The target is L-rhamnose mutarotase from Actinomycetes.

Target sequence: MQRVCFQLQVRPERLEEYTARHRAVWPEMLQALKRSGWRNYSLFLRGDGLLIGYMEVDSIAAAQAAMDAEPINAAWQEQMGEFFIDLEGARPDTGFLQLHEVFHLEDQLATVERSAAQTPQNHPTPQNHQTPQN

Starting minibinder sequence: QRAAVRRVAEALGEAVTERQAVRGFFRVLDEHEVDQNSPLASAMRLQLYEFIARARERERRYGEPSEEAERAASRPFFRRFMALLLAFEQQ

The two are predicted to dock like this:
């Protein structure tokens, strides 16, 4: 499982149209995204056109390749490409700028919980112990 | 509506590349003011996807096709587009 966060820039004069196009995305496009393994996929738009996308995939390369095989994606990306600046001819679904993940709460909680489990002591009781190191 | 369906079939028959087919398709919908979320546009998009899928399969199997081969492959889609027109005239 890979968490992916990306950004694109929507042309400020096209924001209203961009938003309208996403109120009812084509059903066949929704199914293509699902088949291609794009899970928990959301887009967030700032008022000046900064677009932040988030999704969860098994592999971003595999998810992008699967979308490339979908004929619907050719139609969708051609239309959507006109909304963005600074793509230099790239399609939005492969030309976006990926952002580096710097924090994930549940990952760190799991690490903390594993450390507590490797120190076998009851929290409210007095203890004399030496923590095993593996 | 009939004009839009015929114009799409002609645009697909004239396209040399996948991108040209996609651009021609949506240009015709815009010129004829066909709502992209309408049942007609949805039915036409399904035909476009089938057209693209078959073109990609031909290229994978036989390499880059000639213009004559692409025009011959487009004939079944003219018939399907005419069927779409008849279906939507019943509404």
């Amino acid at each position: 499982m890979q968490r992916v966060c990306f950004q694109l820039q929507v042309r400020p004069e096209r924001l209203e149209e961009y938003t309208a196009r996403h109120r009812a995305v084509w059903p066949e496009m929704l199914q293509a995204l699902k088949r291609s393994g794009w899970r928990n996929y959301s887009l967030f738009l700032r008022g000046d056109g900064l677009l932040i996308g988030y999704m969860e995939v098994d592999s971003i390369a595999a998810a992008q390749a699967a979308m490339d095989a979908e004929p619907i994606n050719a139609a969708w990306q051609e239309q959507m490409g006109e909304f963005f600046i600074d793509l230099e001819g790239a399609r939005p679904d492969t030309g976006f700028l990926q952002l580096h993940e710097v924090f994930h709460l549940e990952d760190q909680l799991a690490t903390v919980e594993r450390s507590a489990a490797q120190t076998p002591q009851n929290h409210p009781t007095p203890q004399n112990h030496q923590t095993p190191q593996n | 509506q009939r004009a839009a369906v015929r114009r799409v079939a002609e645009a697909l028959g004239e396209a040399v590349t996948e991108r040209q087919a996609v651009r021609g398709f949506f240009r015709v919908l815009d010129e004829h003011e066909v709502d992209q979320n309408s049942p007609l546009a949805s039915a036409m998009r399904l035909q476009l996807y089938e057209f693209i899928a078959r073109a990609r399969e031909r290229e994978r199997r036989y390499g880059e096709p000639s213009e004559e081969a692409e025009r011959a492959a487009s004939r079944p889609f003219f018939r399907r587009f005419m069927a779409l027109l008849l279906a939507f005239e019943q509404q």

All structures and effects described here are computed predictions, plausible but not verified by measurement.

## Position 36

If the starting binder is given valine in place of Gln36, it is predicted to bind the target less strongly. Gln36 sits in a binder loop and hydrogen-bonds to target Gln79. Valine is shorter and has no polar group to make that bond, which may explain the loss, although the mutant cannot be placed reliably on the target. The starting sequence remains the template, the best design so far and the basis for the next mutant.

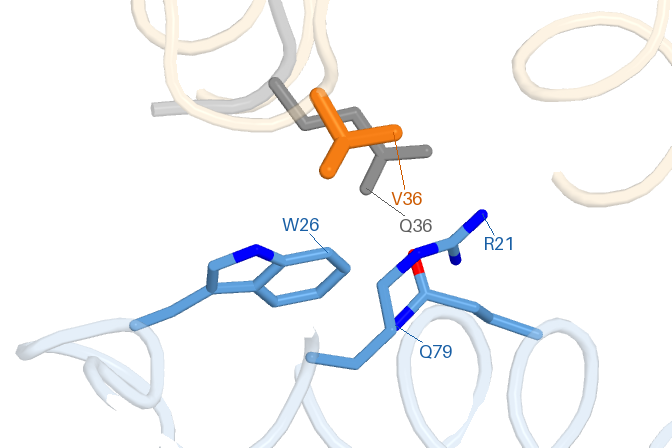
Valine (orange) in place of binder Gln36 (gray), with target Arg21, Trp26 and Gln79 in blue. Throughout, dashed lines are the polar contacts of just the one model drawn; the text follows the consensus of the predictions, so the two can differ.

## Position 49

The sequence containing isoleucine in place of Tyr49 is predicted to bind far more tightly. In binder helix 3, the tyrosine lies against target Glu28, Pro71 and Ile72 and hydrogen-bonds to Glu28. Isoleucine gives up the bond but keeps the same neighbours, and binder Arg45 now also rests against Glu28. A compact, branched hydrocarbon probably fits this largely nonpolar patch better than a long aromatic side chain. The edit joins the template.

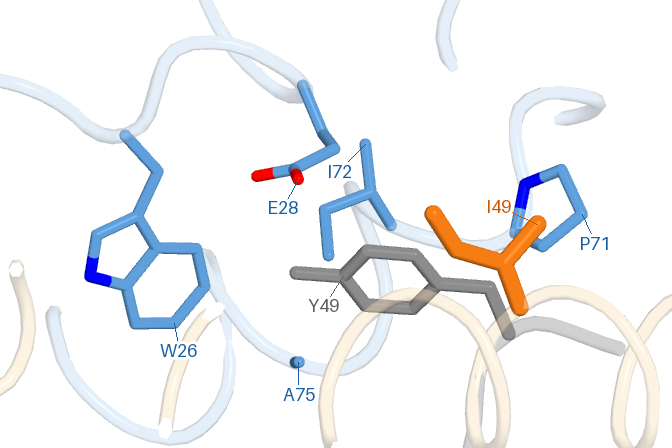
Isoleucine in place of binder Tyr49, with target Trp26, Glu28, Pro71, Ile72 and Ala75.

## Positions 42, 45 and 53

The binder takes tyrosine in place of Ser42, lysine in place of Arg45 and leucine in place of Ala53, all in helix 3. What follows for predicted binding is a large impairment. Tyr42 leans on target Glu28 but loses serine's hydrogen bond to it. Lys45 keeps arginine's salt bridge to Glu28 and its contacts with target Trp26 and Ile72, while Leu53 meets target Pro71 more fully than alanine does. Losing the hydrogen bond or arginine's broad, flat end group could matter, but no edit is isolated. The template is unchanged.

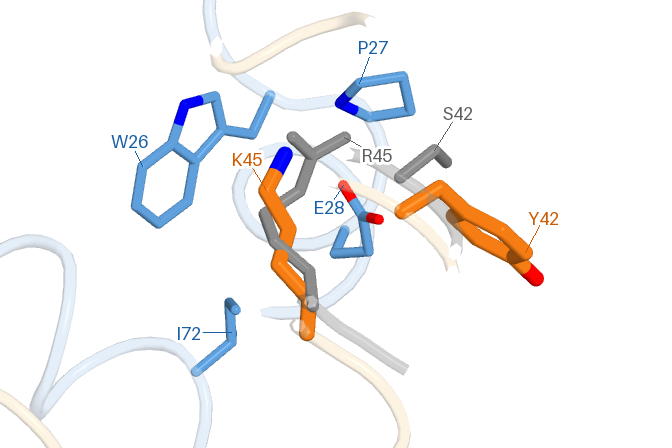
Lysine in place of binder Arg45 and tyrosine in place of Ser42, with target Trp26, Pro27, Glu28 and Ile72.

## Positions 19, 45 and 53

Put simply, lysine in place of Arg19, aspartate in place of Arg45 and leucine in place of Ala53 are expected to make this binder stick far less tightly. In the template, Arg19 in helix 2 forms a salt bridge with target Glu78, Arg45 does so with target Glu28, and Ala53 grazes target Pro71. The mutant has no dependable bound structure. Repulsion between Asp45 and Glu28 is a plausible contributor, and none of the edits is kept.

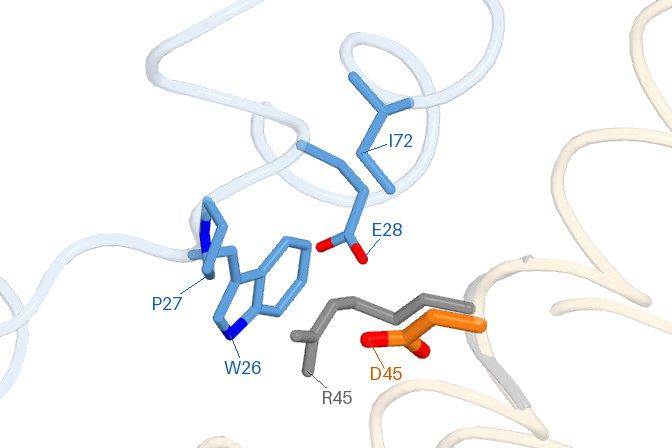
Aspartate in place of binder Arg45, laid onto the template's pose, with target Trp26, Pro27, Glu28 and Ile72.

## Position 22

If the binder is given isoleucine in place of Val22, it is predicted to bind more strongly. Both side chains reach from helix 2 to target Ala74, Ala75 and Glu78. The partners stay the same, so the gain may come from isoleucine's extra carbon filling space over the small alanines. This mutant becomes the template.

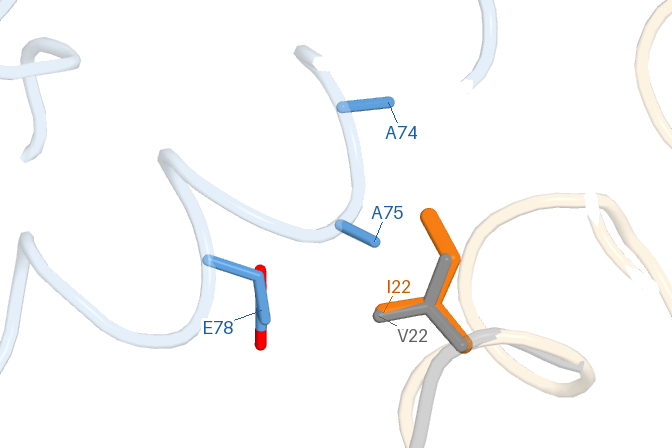
Isoleucine in place of binder Val22, with target Ala74, Ala75 and Glu78.

## Position 37

The sequence containing valine in place of Asn37 is predicted to bind more loosely. This loop asparagine hydrogen-bonds to the backbone of target Ala24, which valine only brushes. Binder Phe25 also loses contact with target Trp26, and binder Leu46 with target Glu28. New packing of binder Arg19 against target Glu78 and a hydrogen bond from binder Ser42 to Glu28 apparently do not compensate. The asparagine probably anchors the loop, and it stays.

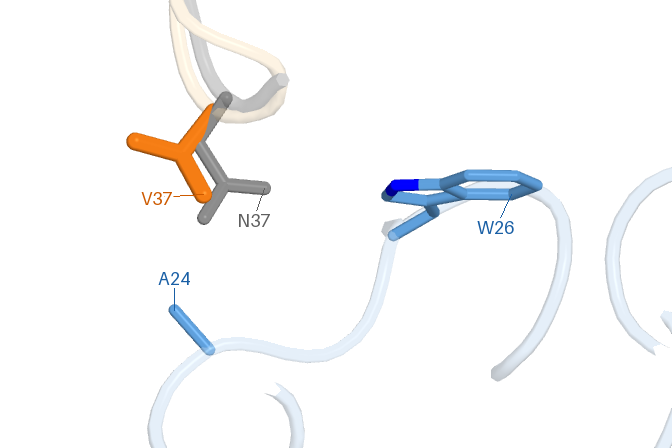
Valine in place of binder Asn37, with target Ala24 and Trp26.

## Positions 18, 42 and 49

The binder takes leucine in place of Glu18, histidine in place of Ser42 and leucine in place of Ile49. What follows is a steep fall in predicted binding. In the template, Glu18 and Ser42 only skim target Ala74 and Glu28, respectively, while Ile49 sits against target Glu28, Pro71 and Ile72. Leucine's different branching at 49 or histidine's bulk at 42 might spoil the fit, but the mutant's placement is too uncertain to tell. The template stands.

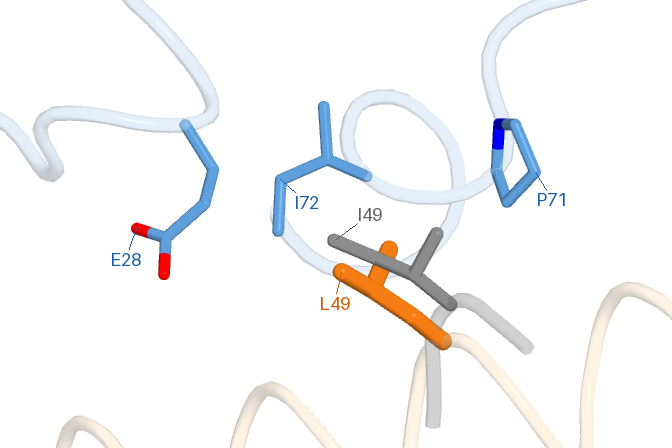
Leucine in place of binder Ile49, with target Glu28, Pro71 and Ile72.

## Positions 42, 46 and 53

In short, aspartate in place of Ser42, methionine in place of Leu46 and isoleucine in place of Ala53 are expected to make the binder stick less tightly. Asp42, like serine, makes only glancing contact with target Glu28, but it brings a negative charge near that acid. Met46 loses most of leucine's contact with Glu28, and binder Arg45 comes away from target Ile72. These changes may outweigh the fuller contact of Ile53 with target Pro71. The edits are dropped.

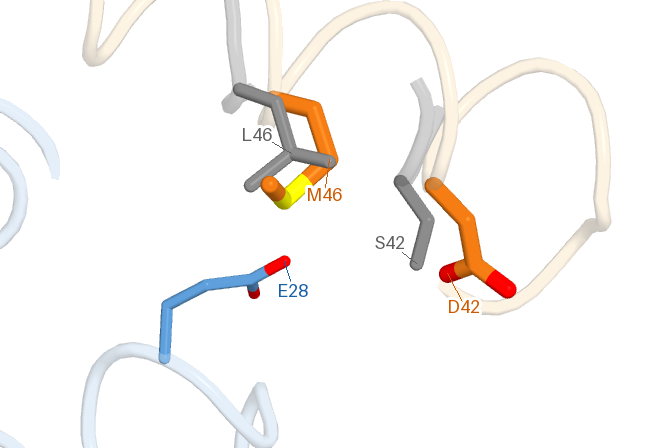
Methionine in place of binder Leu46 and aspartate in place of Ser42, with target Glu28.

## Position 82

If the binder is given leucine in place of Met82, it is predicted to bind about as strongly as before. Neither side chain makes lasting contact with the target from this spot in helix 4, which fits the lack of effect. The template keeps methionine.

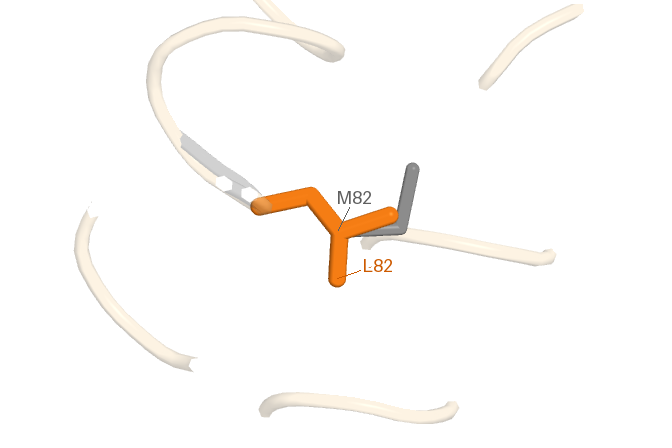
Leucine in place of binder Met82, with no target residue close enough to draw.

## Positions 19, 36 and 52

The sequence containing tyrosine in place of Arg19, tyrosine in place of Gln36 and valine in place of Ile52 is predicted to bind far more loosely. Tyr19 touches target Glu78 but cannot form arginine's salt bridge. Tyr36 lies against target Arg21 and Gln79, without the hydrogen bonds that the template's glutamine makes to target Trp26 and Gln79. The smaller Val52 still reaches target Pro71. Trading polar bonds for simple packing is a likely cause, though the edits cannot be separated. None is carried forward.

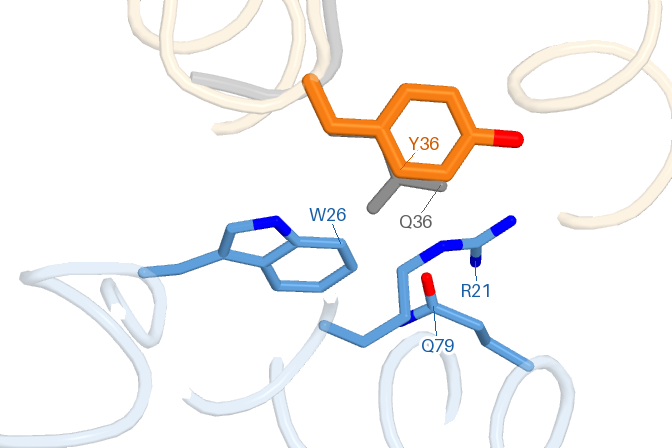
Tyrosine in place of binder Gln36, with target Arg21, Trp26 and Gln79.

## Positions 78, 84 and 90

The binder takes glycine in place of Phe78, lysine in place of Leu84 and glutamate in place of Gln90. What follows for predicted binding is enhancement. None of these helix 4 positions holds a consistent contact with the target, before or after. Elsewhere, binder Arg23 settles against target Glu78 and binder Ser42 gains a hydrogen bond to target Glu28, while binder Phe25 leaves target Trp26. The effect seems indirect, and the contacts do not show which edit produces it. All three enter the template.

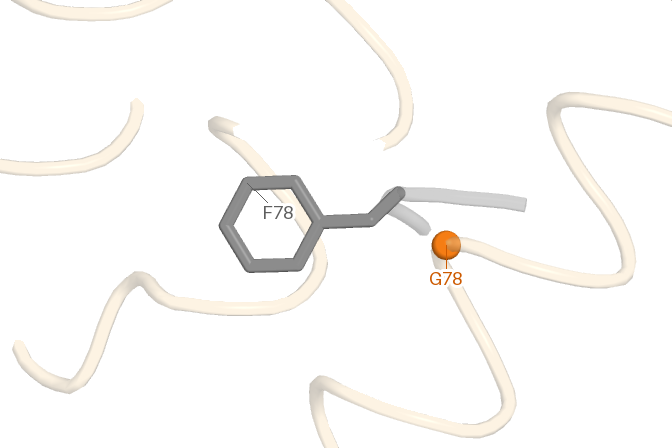
Glycine in place of binder Phe78, with no target residue near enough to show.

## Positions 19, 42 and 45

Put simply, asparagine in place of Arg19, lysine in place of Ser42 and tryptophan in place of Arg45 are expected to make the binder stick much less tightly. The edits remove the arginines that pair with target Glu78 and Glu28, along with the serine that hydrogen-bonds to Glu28. No trustworthy bound arrangement emerges, so it is only an inference that the new lysine fails to replace those interactions. The template is retained.

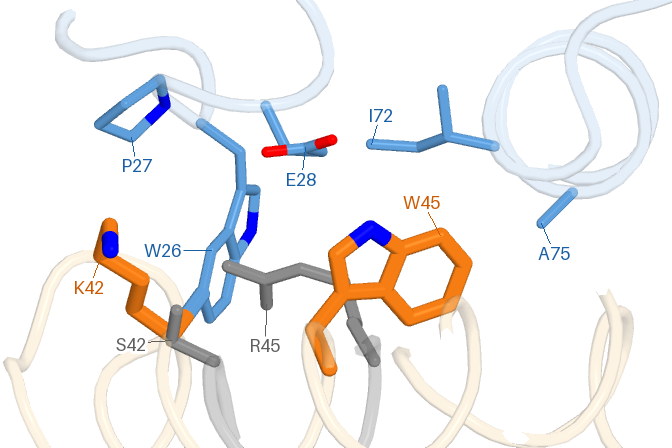
Tryptophan in place of binder Arg45 and lysine in place of Ser42, with target Trp26, Pro27, Glu28, Ile72 and Ala75.

## Position 18

If the binder is given alanine in place of Glu18, its predicted binding stays about the same. The glutamate in helix 2 just reaches target Ala74, and alanine makes no persistent contact, so that light touch appears to contribute little. The edit is not kept.

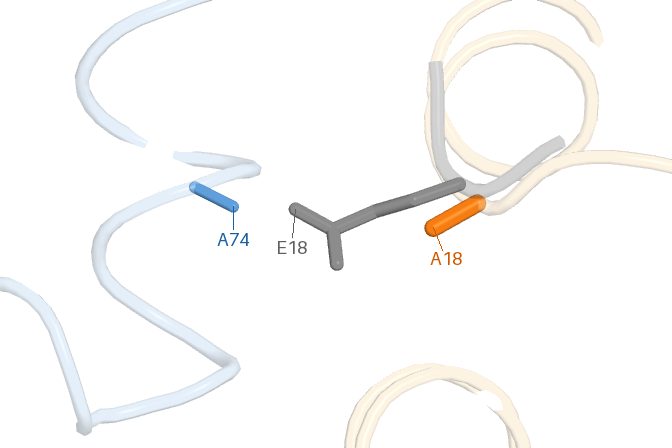
Alanine in place of binder Glu18, with target Ala74.

## Positions 19, 26 and 56

The sequence containing lysine in place of Arg19, glutamine in place of Phe26 and valine in place of Arg56 is predicted to bind much more loosely. In the template, Arg19 pairs with target Glu78, and Phe26 in helix 2 nestles against target Trp26, Ala75 and Gln79. Arg56 in helix 3 hydrogen-bonds to the backbone of target Asp68 and Ala69. Lysine keeps the charge, but glutamine lacks the aromatic face and valine's side chain cannot donate hydrogen bonds. Any of the edits could contribute, as the mutant's contacts cannot be assigned. The template stays as it is.

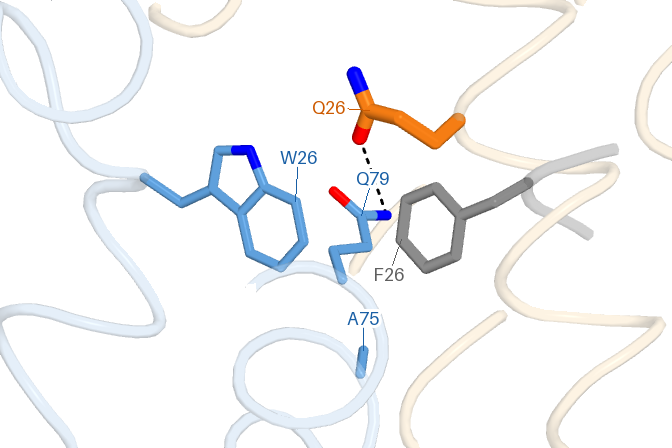
Glutamine in place of binder Phe26, with target Trp26, Ala75 and Gln79.

## Position 65

The binder takes valine in place of Pro65. What follows for predicted binding is essentially no net effect. This loop position has no regular partner on the target with either residue, and proline's rigid ring seems dispensable here. Proline remains in the template.

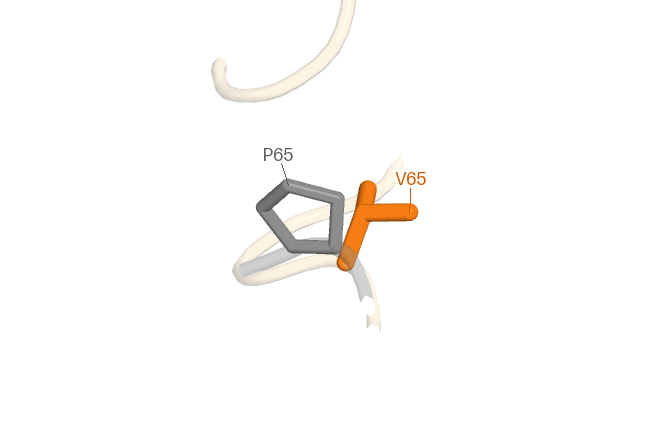
Valine in place of binder Pro65, with no target residue close enough to appear.

## Positions 46, 53 and 65

In short, aspartate in place of Leu46, glutamate in place of Ala53 and leucine in place of Pro65 are expected to make the binder stick less tightly. Leu46 rests against target Glu28, whereas Asp46 puts a like charge beside it. Glu53 makes more contact with target Pro71 than alanine does, and position 65 still has no stable partner. Repulsion at 46 is the likeliest explanation, though that edit is not tested alone. The edits are discarded.

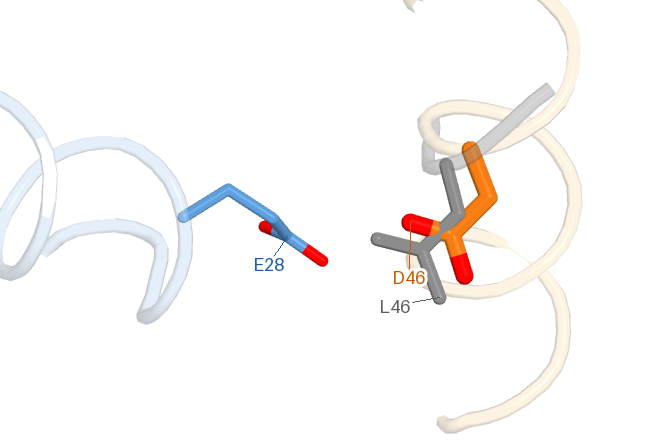
Aspartate in place of binder Leu46, with target Glu28.

## What the target wants from a binder

The best design carries isoleucine in place of both Val22 and Tyr49, glycine in place of Phe78, lysine in place of Leu84 and glutamate in place of Gln90. It is predicted to bind far more strongly than the start, with a confidently modelled interface.

Final sequence: QRAAVRRVAEALGEAVTERQAIRGFFRVLDEHEVDQNSPLASAMRLQLIEFIARARERERRYGEPSEEAERAASRPFGRRFMAKLLAFEEQ

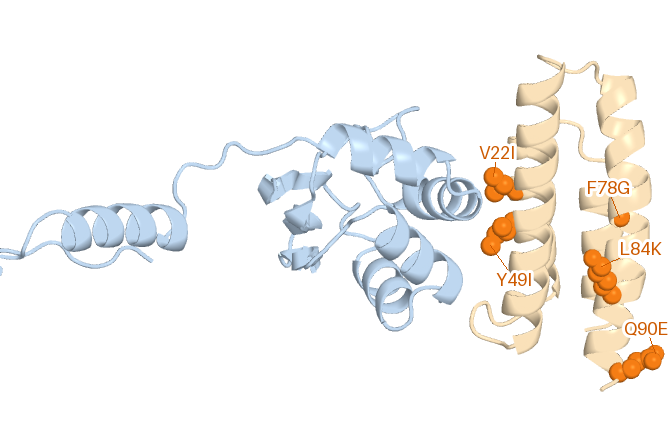
The whole final complex, with the target in pale blue, the binder in pale orange and the side chains that differ from the start as orange spheres.

The predictions favor nonpolar side chains at the heart of the face formed by binder helices 2 and 3. Ile22 covers target Ala74 and Ala75, Phe26 meets target Trp26, and Ile49 and Ile52 share target Pro71. Single edits directly support isoleucine at 22 and especially at 49.

Around these, they favor positive charges and hydrogen-bonding groups. Binder Arg19 and Arg23 pair with target Glu78, while binder Arg45 pairs with target Glu28, assisted by binder Ser42 and Leu46. In the binder's loop, the amide of Gln36 bonds to target Trp26 and Gln79, and Asn37 is preferred over valine. Binder Arg56 reaches the target backbone at Asp68 and Ala69.

The predictions argue against valine at either loop amide. Less certainly, because those edits come in combinations, they also argue against acids near target Glu28, bulky residues at binder position 42, and replacing binder Arg19, Phe26, Arg45 or Arg56. Larger side chains at 53 add contact but appear only in mutants predicted to bind more weakly, and the single edits at 18, 65 and 82 make little difference.